The starting design was a 120-residue nanobody (VHH) that sat against a mostly helical face of a bacterial phosphocarrier protein, touching it with all three CDRs and part of the framework. The structures and effects described here came from computational prediction and scoring of the interface, with nothing measured. Residues are numbered sequentially along each chain, not by an antibody scheme.

Target: MIQKSVLIINKLGLHARAAAKLVSTASAFSSQLKIGKDGRMVDCKSIMSVMMLAASKGTELILTAEGSDEEAAVDAITDLIDRRFDEEE

Starting design: QVQLQESGGGLVQPGGSLRLSCAASGFSIRDNLMSWVRQAPGEGREWVSSILISDDFEFYAKSVKGRFTIARDNVKNTLYLLMDSLKSDDTAVYYCAKNSLSSGYGFDSWGQGTQVTVSS

This is the structural model for those sequences.
């Protein structure tokens, strides 16, 4: 199991497009993937759950992964977030 | 004015198929995240499927993956849900909903729903 802190740095935060990219990336892995804050952890493979986090720019989230591909999953999700979900800002 | 109108629901036997339609007006489905959400009697709303048309990403709840297909017709501005191998657990009112791509939260608009009933 991996637990890692990630910071939302894109201007719009986890809005619909960013959430869709996160969920699409997470769904490529077999590991159990959850993301959240303040003890509220949601499934990274559920777009509704991810959007309901309402994570704006500057929000620190906890990412957890458990499974055979957990390291690859954390790396991929972290990279996507650090690239601002491929948004220009 | 934004409007979403579902149709295509009905009574079907287990193992059957239905195609739901959601006619959209007042906005382009291409510029939105489009979703199907269902509500069974006595239950909360359950997300079923979403499509981000601009990026061609499709998402499915585990309970329907492999049996349901989300689709669209950009010219008709219409979203579809193709449902195969229907089970009694699929009985619900099915809603079409949207989020703008610049909104951070929830659904901006909902349709009025179409009833799907799966029973022998």
């Amino acid at each position: 199991m991996i637990q890692k802190s990630v910071l939302i740095i894109n201007k719009l935060g986890l809005h619909a497009r960013a959430a869709a990219k996160l969920v699409s990336t997470a769904s490529a892995f077999s590991s159990q993937l959850k993301i959240g804050k303040d003890g509220r952890m949601v499934d990274c493979k559920s777009i509704m759950s991810v959007m309901m986090l309402a994570a704006s720019k500057g929000t620190e989230l906890i990412l957890t992964a458990e499974g055979s591909d957990e390291e690859a999953a954390v790396d991929a999700i972290t990279d996507l977030i650090d690239r601002r979900f491929d948004e220009e800002e | 004015q934004v409007q979403l109108q579902e149709s295509g629901g009905g009574l079907v036997q287990p193992g059957g198929s239905l195609r739901l339609s959601c006619a959209a007006s007042g906005f382009s489905i291409r510029d939105n995240l489009m979703s199907w959400v269902r509500q069974a009697p006595g239950e909360g709303r359950e997300w079923v499927s979403s499509i981000l048309i601009s990026d061609d990403f499709e998402f499915y709840a585990k309970s329907v993956k492999g049996r349901f297909t989300i689709a669209r017709d950009n010219v008709k501005n219409t979203l579809y849900l193709l449902m195969d191998s229907l089970k009694s657990d699929d009985t619900a009112v099915y809603y079409c909903a949207k989020n703008s791509l610049s909104s951070g939260y929830g659904f901006d608009s909902w349709g009025q729903g179409t009833q799907v009933t799966v029973s022998s």

The target's hydrophobic I47, M48 and M51 were covered by the binder's L33 in CDR1, W47 in the framework, and N99 and F107 in CDR3. In CDR2, L52, F57 and F59 lay along the target helix from R17 to S24, while S54 and D55 made polar contacts with target R17. CDR3 also reached the target's loops, with L101 at target H15 and Y105 on target A54.

The first design, S50R, was strongly disfavored by the calculation. The small CDR2 serine had only grazed target I47, and with arginine there was no reliable pose. A long, charged side chain probably fitted poorly beside this hydrophobic patch.

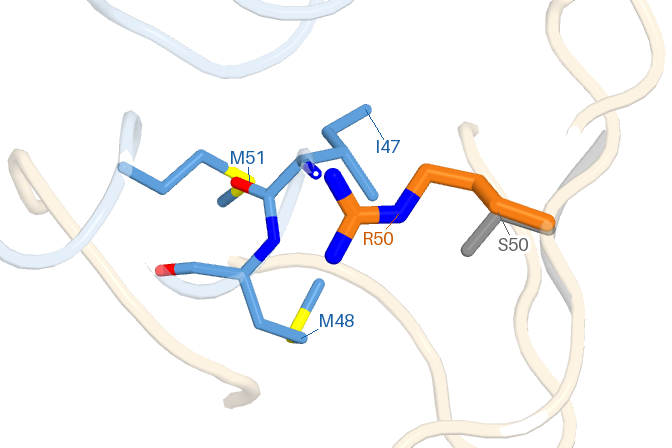
S50R laid onto the parent's pose near target I47, M48 and M51, with the old side chain gray, the new one orange and target residues blue. These views use one predicted model apiece and draw its polar contacts as dashes; a bond that most other predictions lack is treated as absent in the text.

With D55P/S100G, computed binding went down. In the parent, D55 formed a salt bridge with target R17, and S100 in CDR3 brushed target A16. The variant could not be placed with confidence. Losing the charge pair was a plausible cause, although both substitutions also altered backbone flexibility.

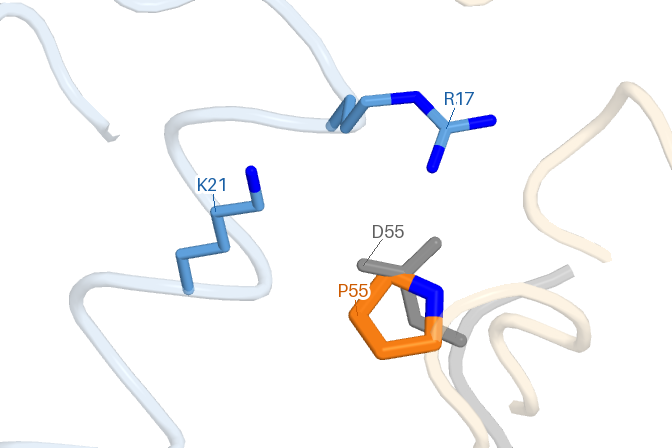
D55P, shown with target R17 and K21.

L101R/G104A in CDR3 was predicted to diminish binding sharply. L101 had made a backbone hydrogen bond to target H15, which G104 touched lightly. No dependable complex emerged. Arginine may have been repelled by nearby target R17, or the added methyl group at 104 may have crowded the loop.

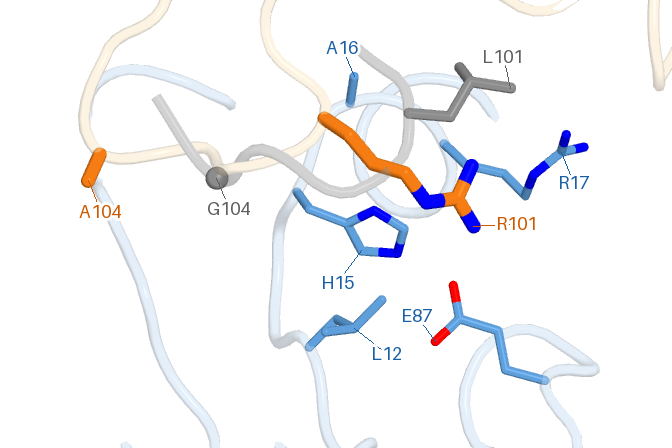
L101R/G104A overlaid on the parent's pose, with target L12, H15, A16, R17 and E87.

S102N/Y105F left computed binding about the same, and the parent was retained. Binder position 102 skimmed target L12 with either side chain. F105 kept the tyrosine's contact with target A54 and added packing on L14 and H15, but the extra contacts brought the pair no net advantage.

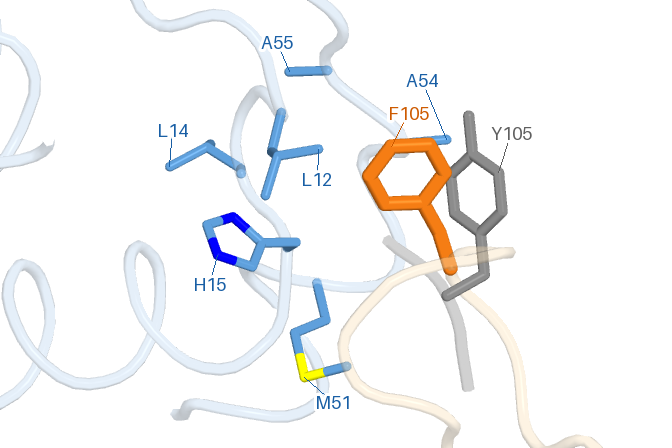
Y105F among target L12, L14, H15, M51, A54 and A55.

The modelled interface deteriorated with F59R/L101I. F59 had spanned target A20, V23, S24 and I47, whereas arginine offered a hydrogen bond to S24. I101 kept the backbone bond to target H15 and packed against R17, and binder D55 and F57 gained packing on target R17 and V23, respectively. These gains may not have made up for removing a ring from a largely nonpolar surface.

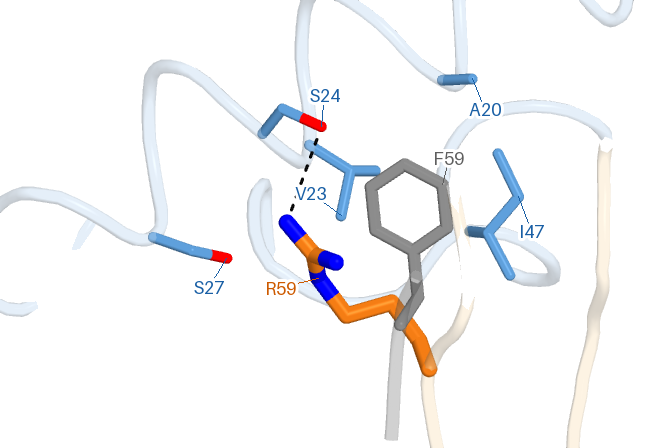
F59R, shown with target A20, V23, S24, S27 and I47.

For L33Y/N99I, computed binding fell steeply. L33 had rested on target A16, I47 and M51, and N99 on M51. The variant had no trustworthy pose, so its contacts could not show whether the bulkier tyrosine, the branched isoleucine or their combination was responsible.

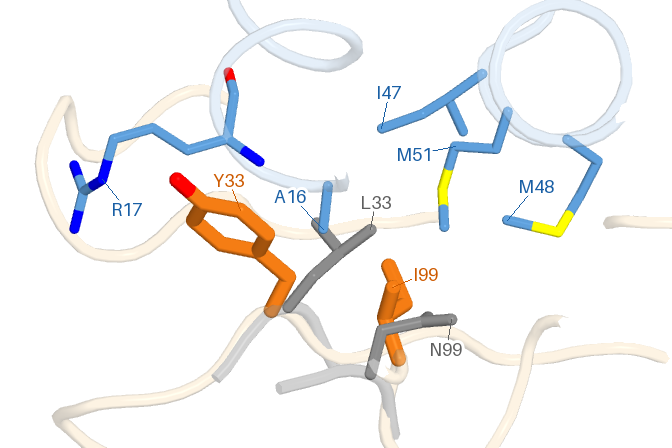
L33Y/N99I laid onto the parent's pose, with target A16, R17, I47, M48 and M51.

F57L improved the modelled interface, and this design became the parent. The phenylalanine had packed against target K21 and S24, while the leucine only just reached S24. Reduced contact did not itself explain the gain. Possibly the smaller side chain let the binder settle differently, since Y105 now lay more extensively against the target's loops.

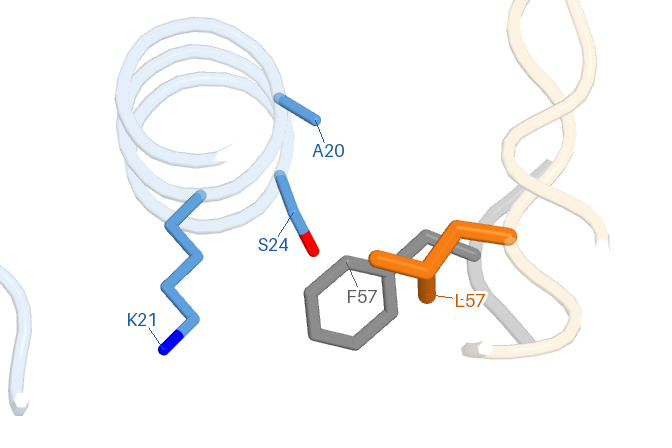
F57L beside target A20, K21 and S24.

D55W/Y105L was heavily disfavored by the calculation. It removed both the acid that paired with target R17 and a tyrosine that, in this parent, hydrogen-bonded to the backbone of target L12 and lay against L14, H15, A54 and A55. Neither replacement could reproduce those polar interactions in the same way, and the binder's placement became uncertain.

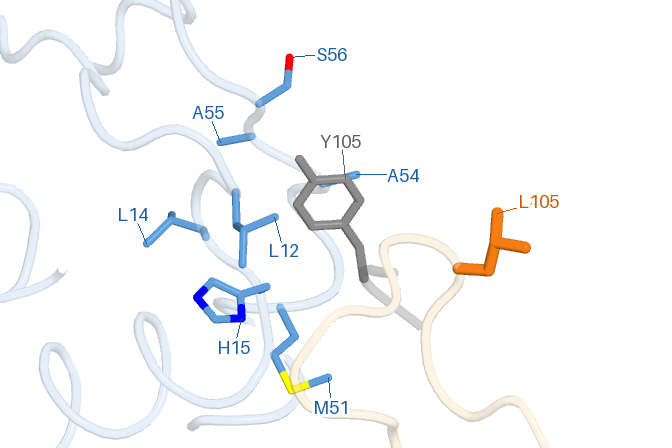
Y105L overlaid on the parent's pose, with target L12, L14, H15, M51, A54, A55 and S56.

S54M on its own was predicted to diminish binding greatly. The binder's serine had hydrogen-bonded to target R17, and no convincing pose was found with methionine. This suggested that a small polar group suited the spot better than a long nonpolar one.

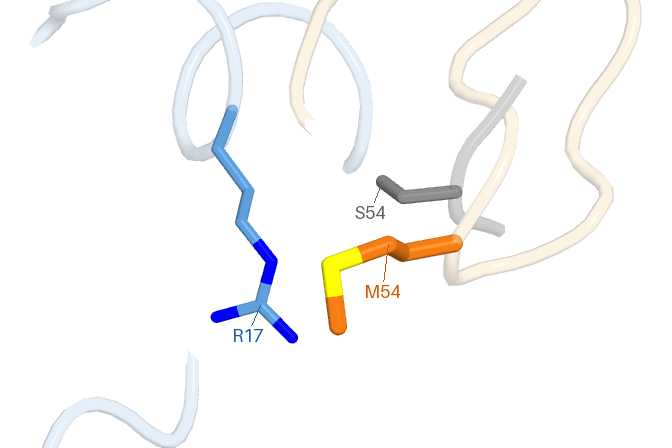
S54M next to target R17.

L101S/Y105L lowered computed binding. L101 had combined its backbone bond to target H15 with packing on A16 and R17, but serine kept only a faint touch on H15. L105 held none of the tyrosine's contacts steadily. Binder L52 gained packing on target R17 and A20, apparently too little to offset the looser CDR3.

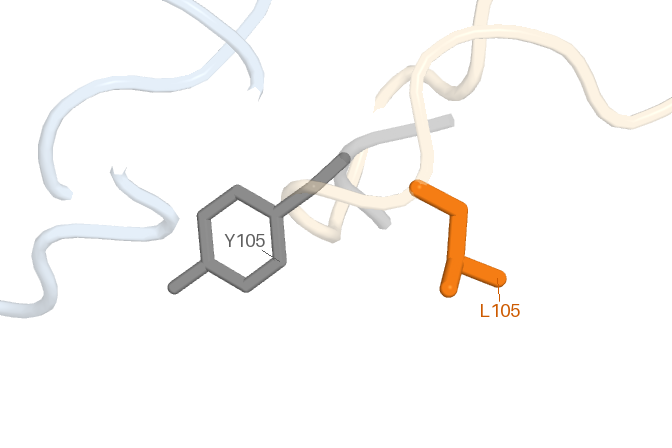
Y105L with the parent laid onto the new pose, and no target residue near enough to draw.

With S54W/F59T, the modelled interface deteriorated severely, and the binder could not be positioned reliably. Tryptophan replaced the hydroxyl that had bonded to target R17, and threonine was probably too short to cover target A20, V23, S24 and I47 as F59 had. Either change could have accounted for the loss.

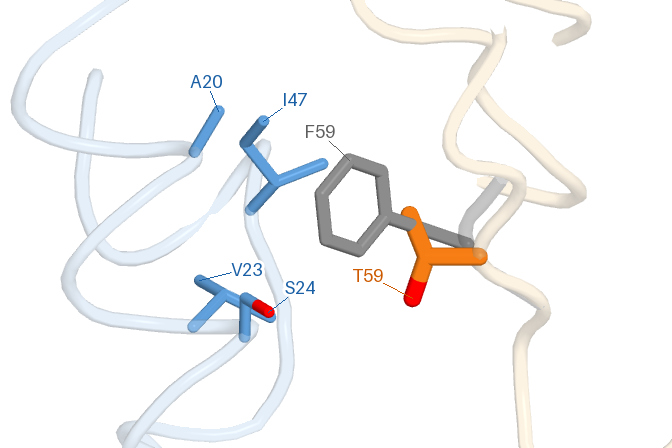
F59T laid onto the parent's pose, with target A20, V23, S24 and I47.

N99I/G104S was favored by the calculation, and both substitutions were carried forward. I99 packed on target M51 as asparagine had, now with a nonpolar side chain to match the methionine, and S104 reached target A54. Binder L101 gained backbone-to-backbone hydrogen bonds with target A16 and R17, and L52 gained packing on target A20. In exchange, L33 lost its packing on target A16, and Y105 lost its bond to target L12 and its packing on L14. CDR3 seemed to have reseated against the start of the helix, though neither substitution could be credited alone. The tolerance of I99 here pointed to L33Y as the likelier problem in L33Y/N99I.

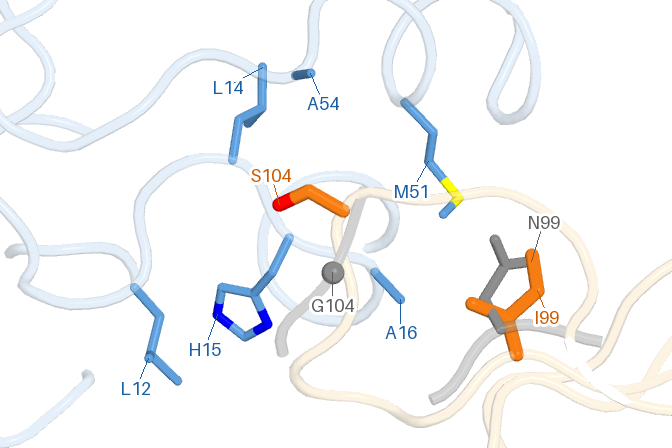
N99I/G104S, shown with target L12, L14, H15, A16, M51 and A54.

L101I/Y105Q was predicted to boost binding and became the new parent. I101 preserved the backbone bonds with target A16 and R17 but gave up the leucine's packing on R17. Binder position 105 only skimmed target M51, whether as tyrosine or glutamine, and S104 no longer packed on target A54. The contacts did not explain the gain. One possibility was that a polar side chain suited 105 once it had moved off the target's loops.

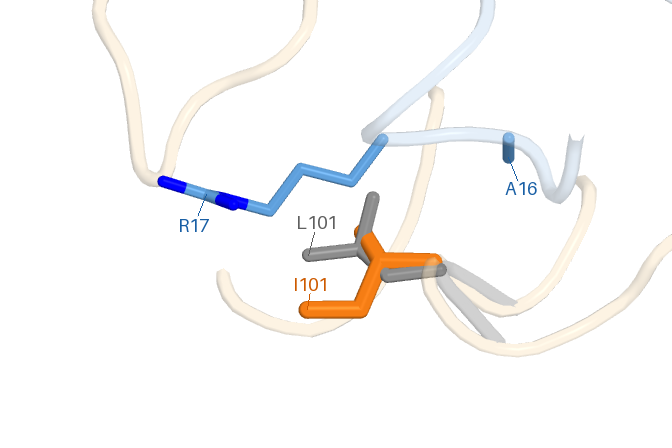
L101I beside target A16 and R17.

For S50M/L52Y, computed binding dropped sharply. In the parent, S50 lightly touched target M48, and L52 sat on target R17 and A20. Both replacements were larger, and no credible pose resulted, which suggested that this part of CDR2 had little room to spare.

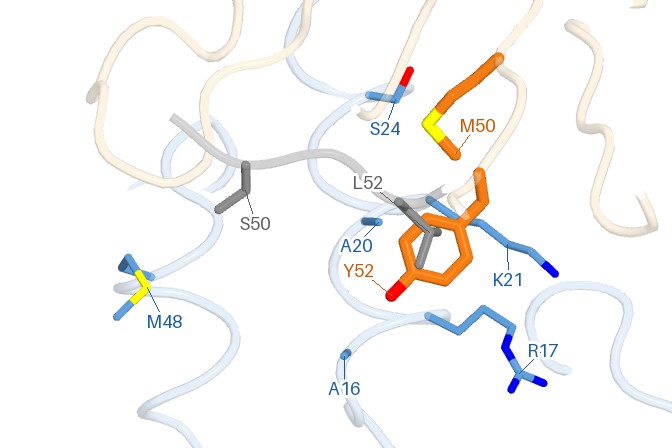
S50M/L52Y near target A16, R17, A20, K21, S24 and M48.

I101L/S102D was disfavored by the calculation. The restored leucine kept the backbone bonds with target A16 and R17 and added one to H15, while D102 brushed target L12 and H15 just as serine had. Elsewhere, binder L52 lost its packing on target A20. That loss, or a charge placed beside nonpolar target L12, may have outweighed the extra bond.

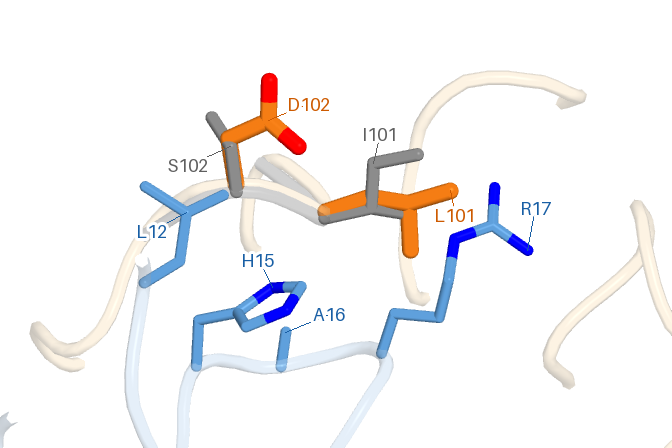
I101L/S102D, shown with target L12, H15, A16 and R17.

With S103Q alone, computed binding went down. The backbone of this CDR3 residue hydrogen-bonded to that of target A16 with either side chain, and binder L33 and S104 gained packing on target M51 and A54, respectively. The contacts therefore gave no clear reason, although the longer glutamine may have been harder to fit where the two backbones met.

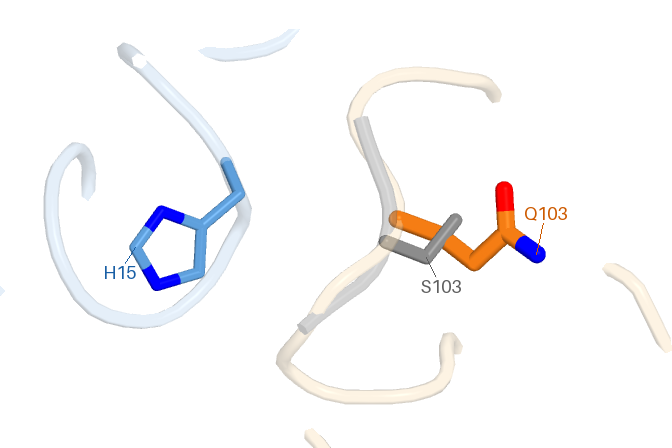
S103Q next to target H15.

L33W/S104L made the modelled interface deteriorate markedly. L33 had been in light contact with target A16, I47 and M48, and S104 with target L12, L14, H15, M51 and A54. The variant had no dependable placement. Light contact evidently did not guarantee free space, and one or both larger side chains probably crowded the target.

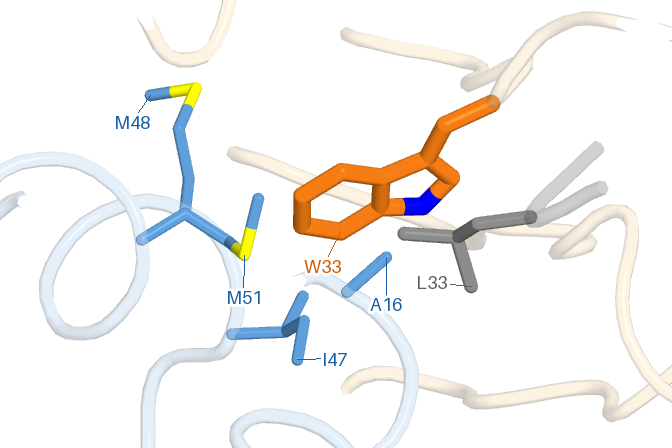
L33W among target A16, I47, M48 and M51.

L57N/F59P was predicted to diminish binding severely, and the pose became uncertain. In the parent, L57 lay on target A20 and S24, and F59 on target A20, V23 and I47. The pair removed much of the nonpolar surface facing the helix, and proline may also have distorted the binder's strand.

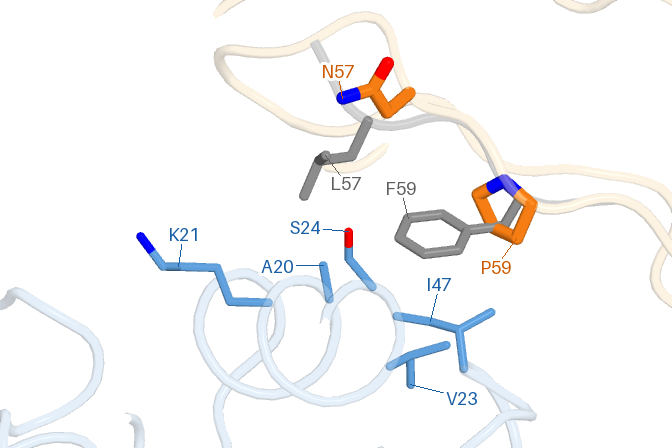
L57N/F59P overlaid on the parent's pose, with target A20, K21, V23, S24 and I47.

L33F/S104G was strongly disfavored by the calculation. It put a ring where L33 had grazed target A16, I47 and M48, and removed the serine side chain beside the target's loops. No reliable complex was found. Since earlier parents had tolerated glycine at 104, the ring was the likelier cause, though it was not tested alone.

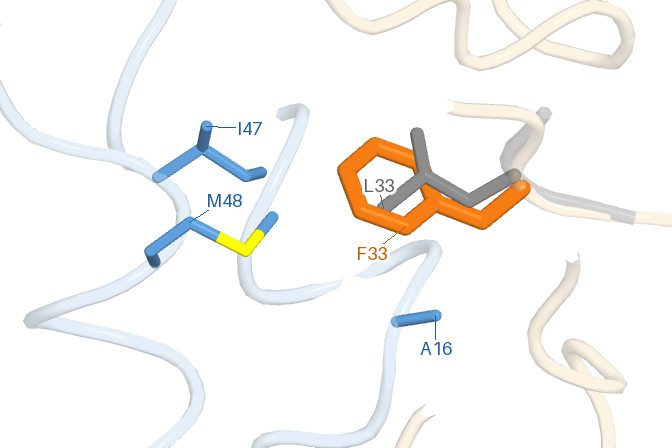
L33F beside target A16, I47 and M48.

The best design overall was the one reached with L101I/Y105Q. It carried F57L/N99I/L101I/G104S/Y105Q relative to the start, had a confidently modelled interface, and was predicted to bind far better than the starting design.

Final design: QVQLQESGGGLVQPGGSLRLSCAASGFSIRDNLMSWVRQAPGEGREWVSSILISDDLEFYAKSVKGRFTIARDNVKNTLYLLMDSLKSDDTAVYYCAKISISSSQGFDSWGQGTQVTVSS

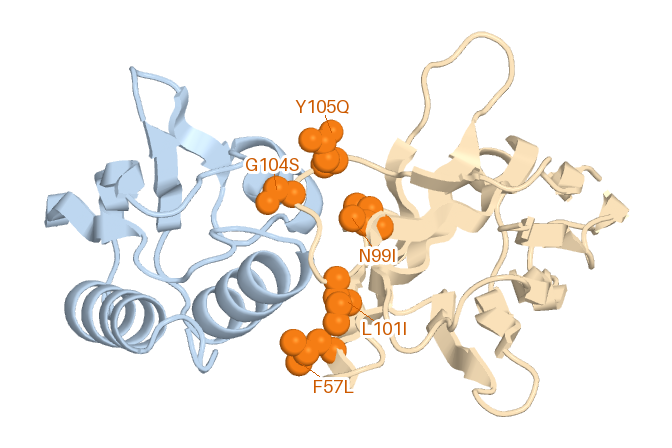
The whole final complex, with the target pale blue, the binder pale orange and the side chains that differ from the start as orange spheres.

The predictions favored a binder that covered target I47, M48 and M51 with nonpolar side chains, here W47, I99 and F107, and followed the neighbouring helix with L52, L57 and F59. Leucine was preferred to phenylalanine at binder position 57, while every design that replaced the ring at 59 lost ground. Beside target R17, the calculation favored keeping an acid at 55 and a small polar residue at 54. In CDR3, the backbones of I101 and S103 bonded to the start of the target helix, with a branched nonpolar side chain at 101 and serines at 103 and 104 giving the best computed result. In that arrangement, position 105 did not need a ring.

The main thing to avoid, according to the predictions, was added bulk close to the target. Every design with an aromatic residue at binder position 33, or a large side chain at 50 or 54, was heavily disfavored. Designs that gave up the D55 salt bridge or introduced a charge at 101 or 102 also had lower computed binding. Most of these substitutions came in pairs, so the cautions were firmest for S50R, S54M and S103Q, each of which was tested alone.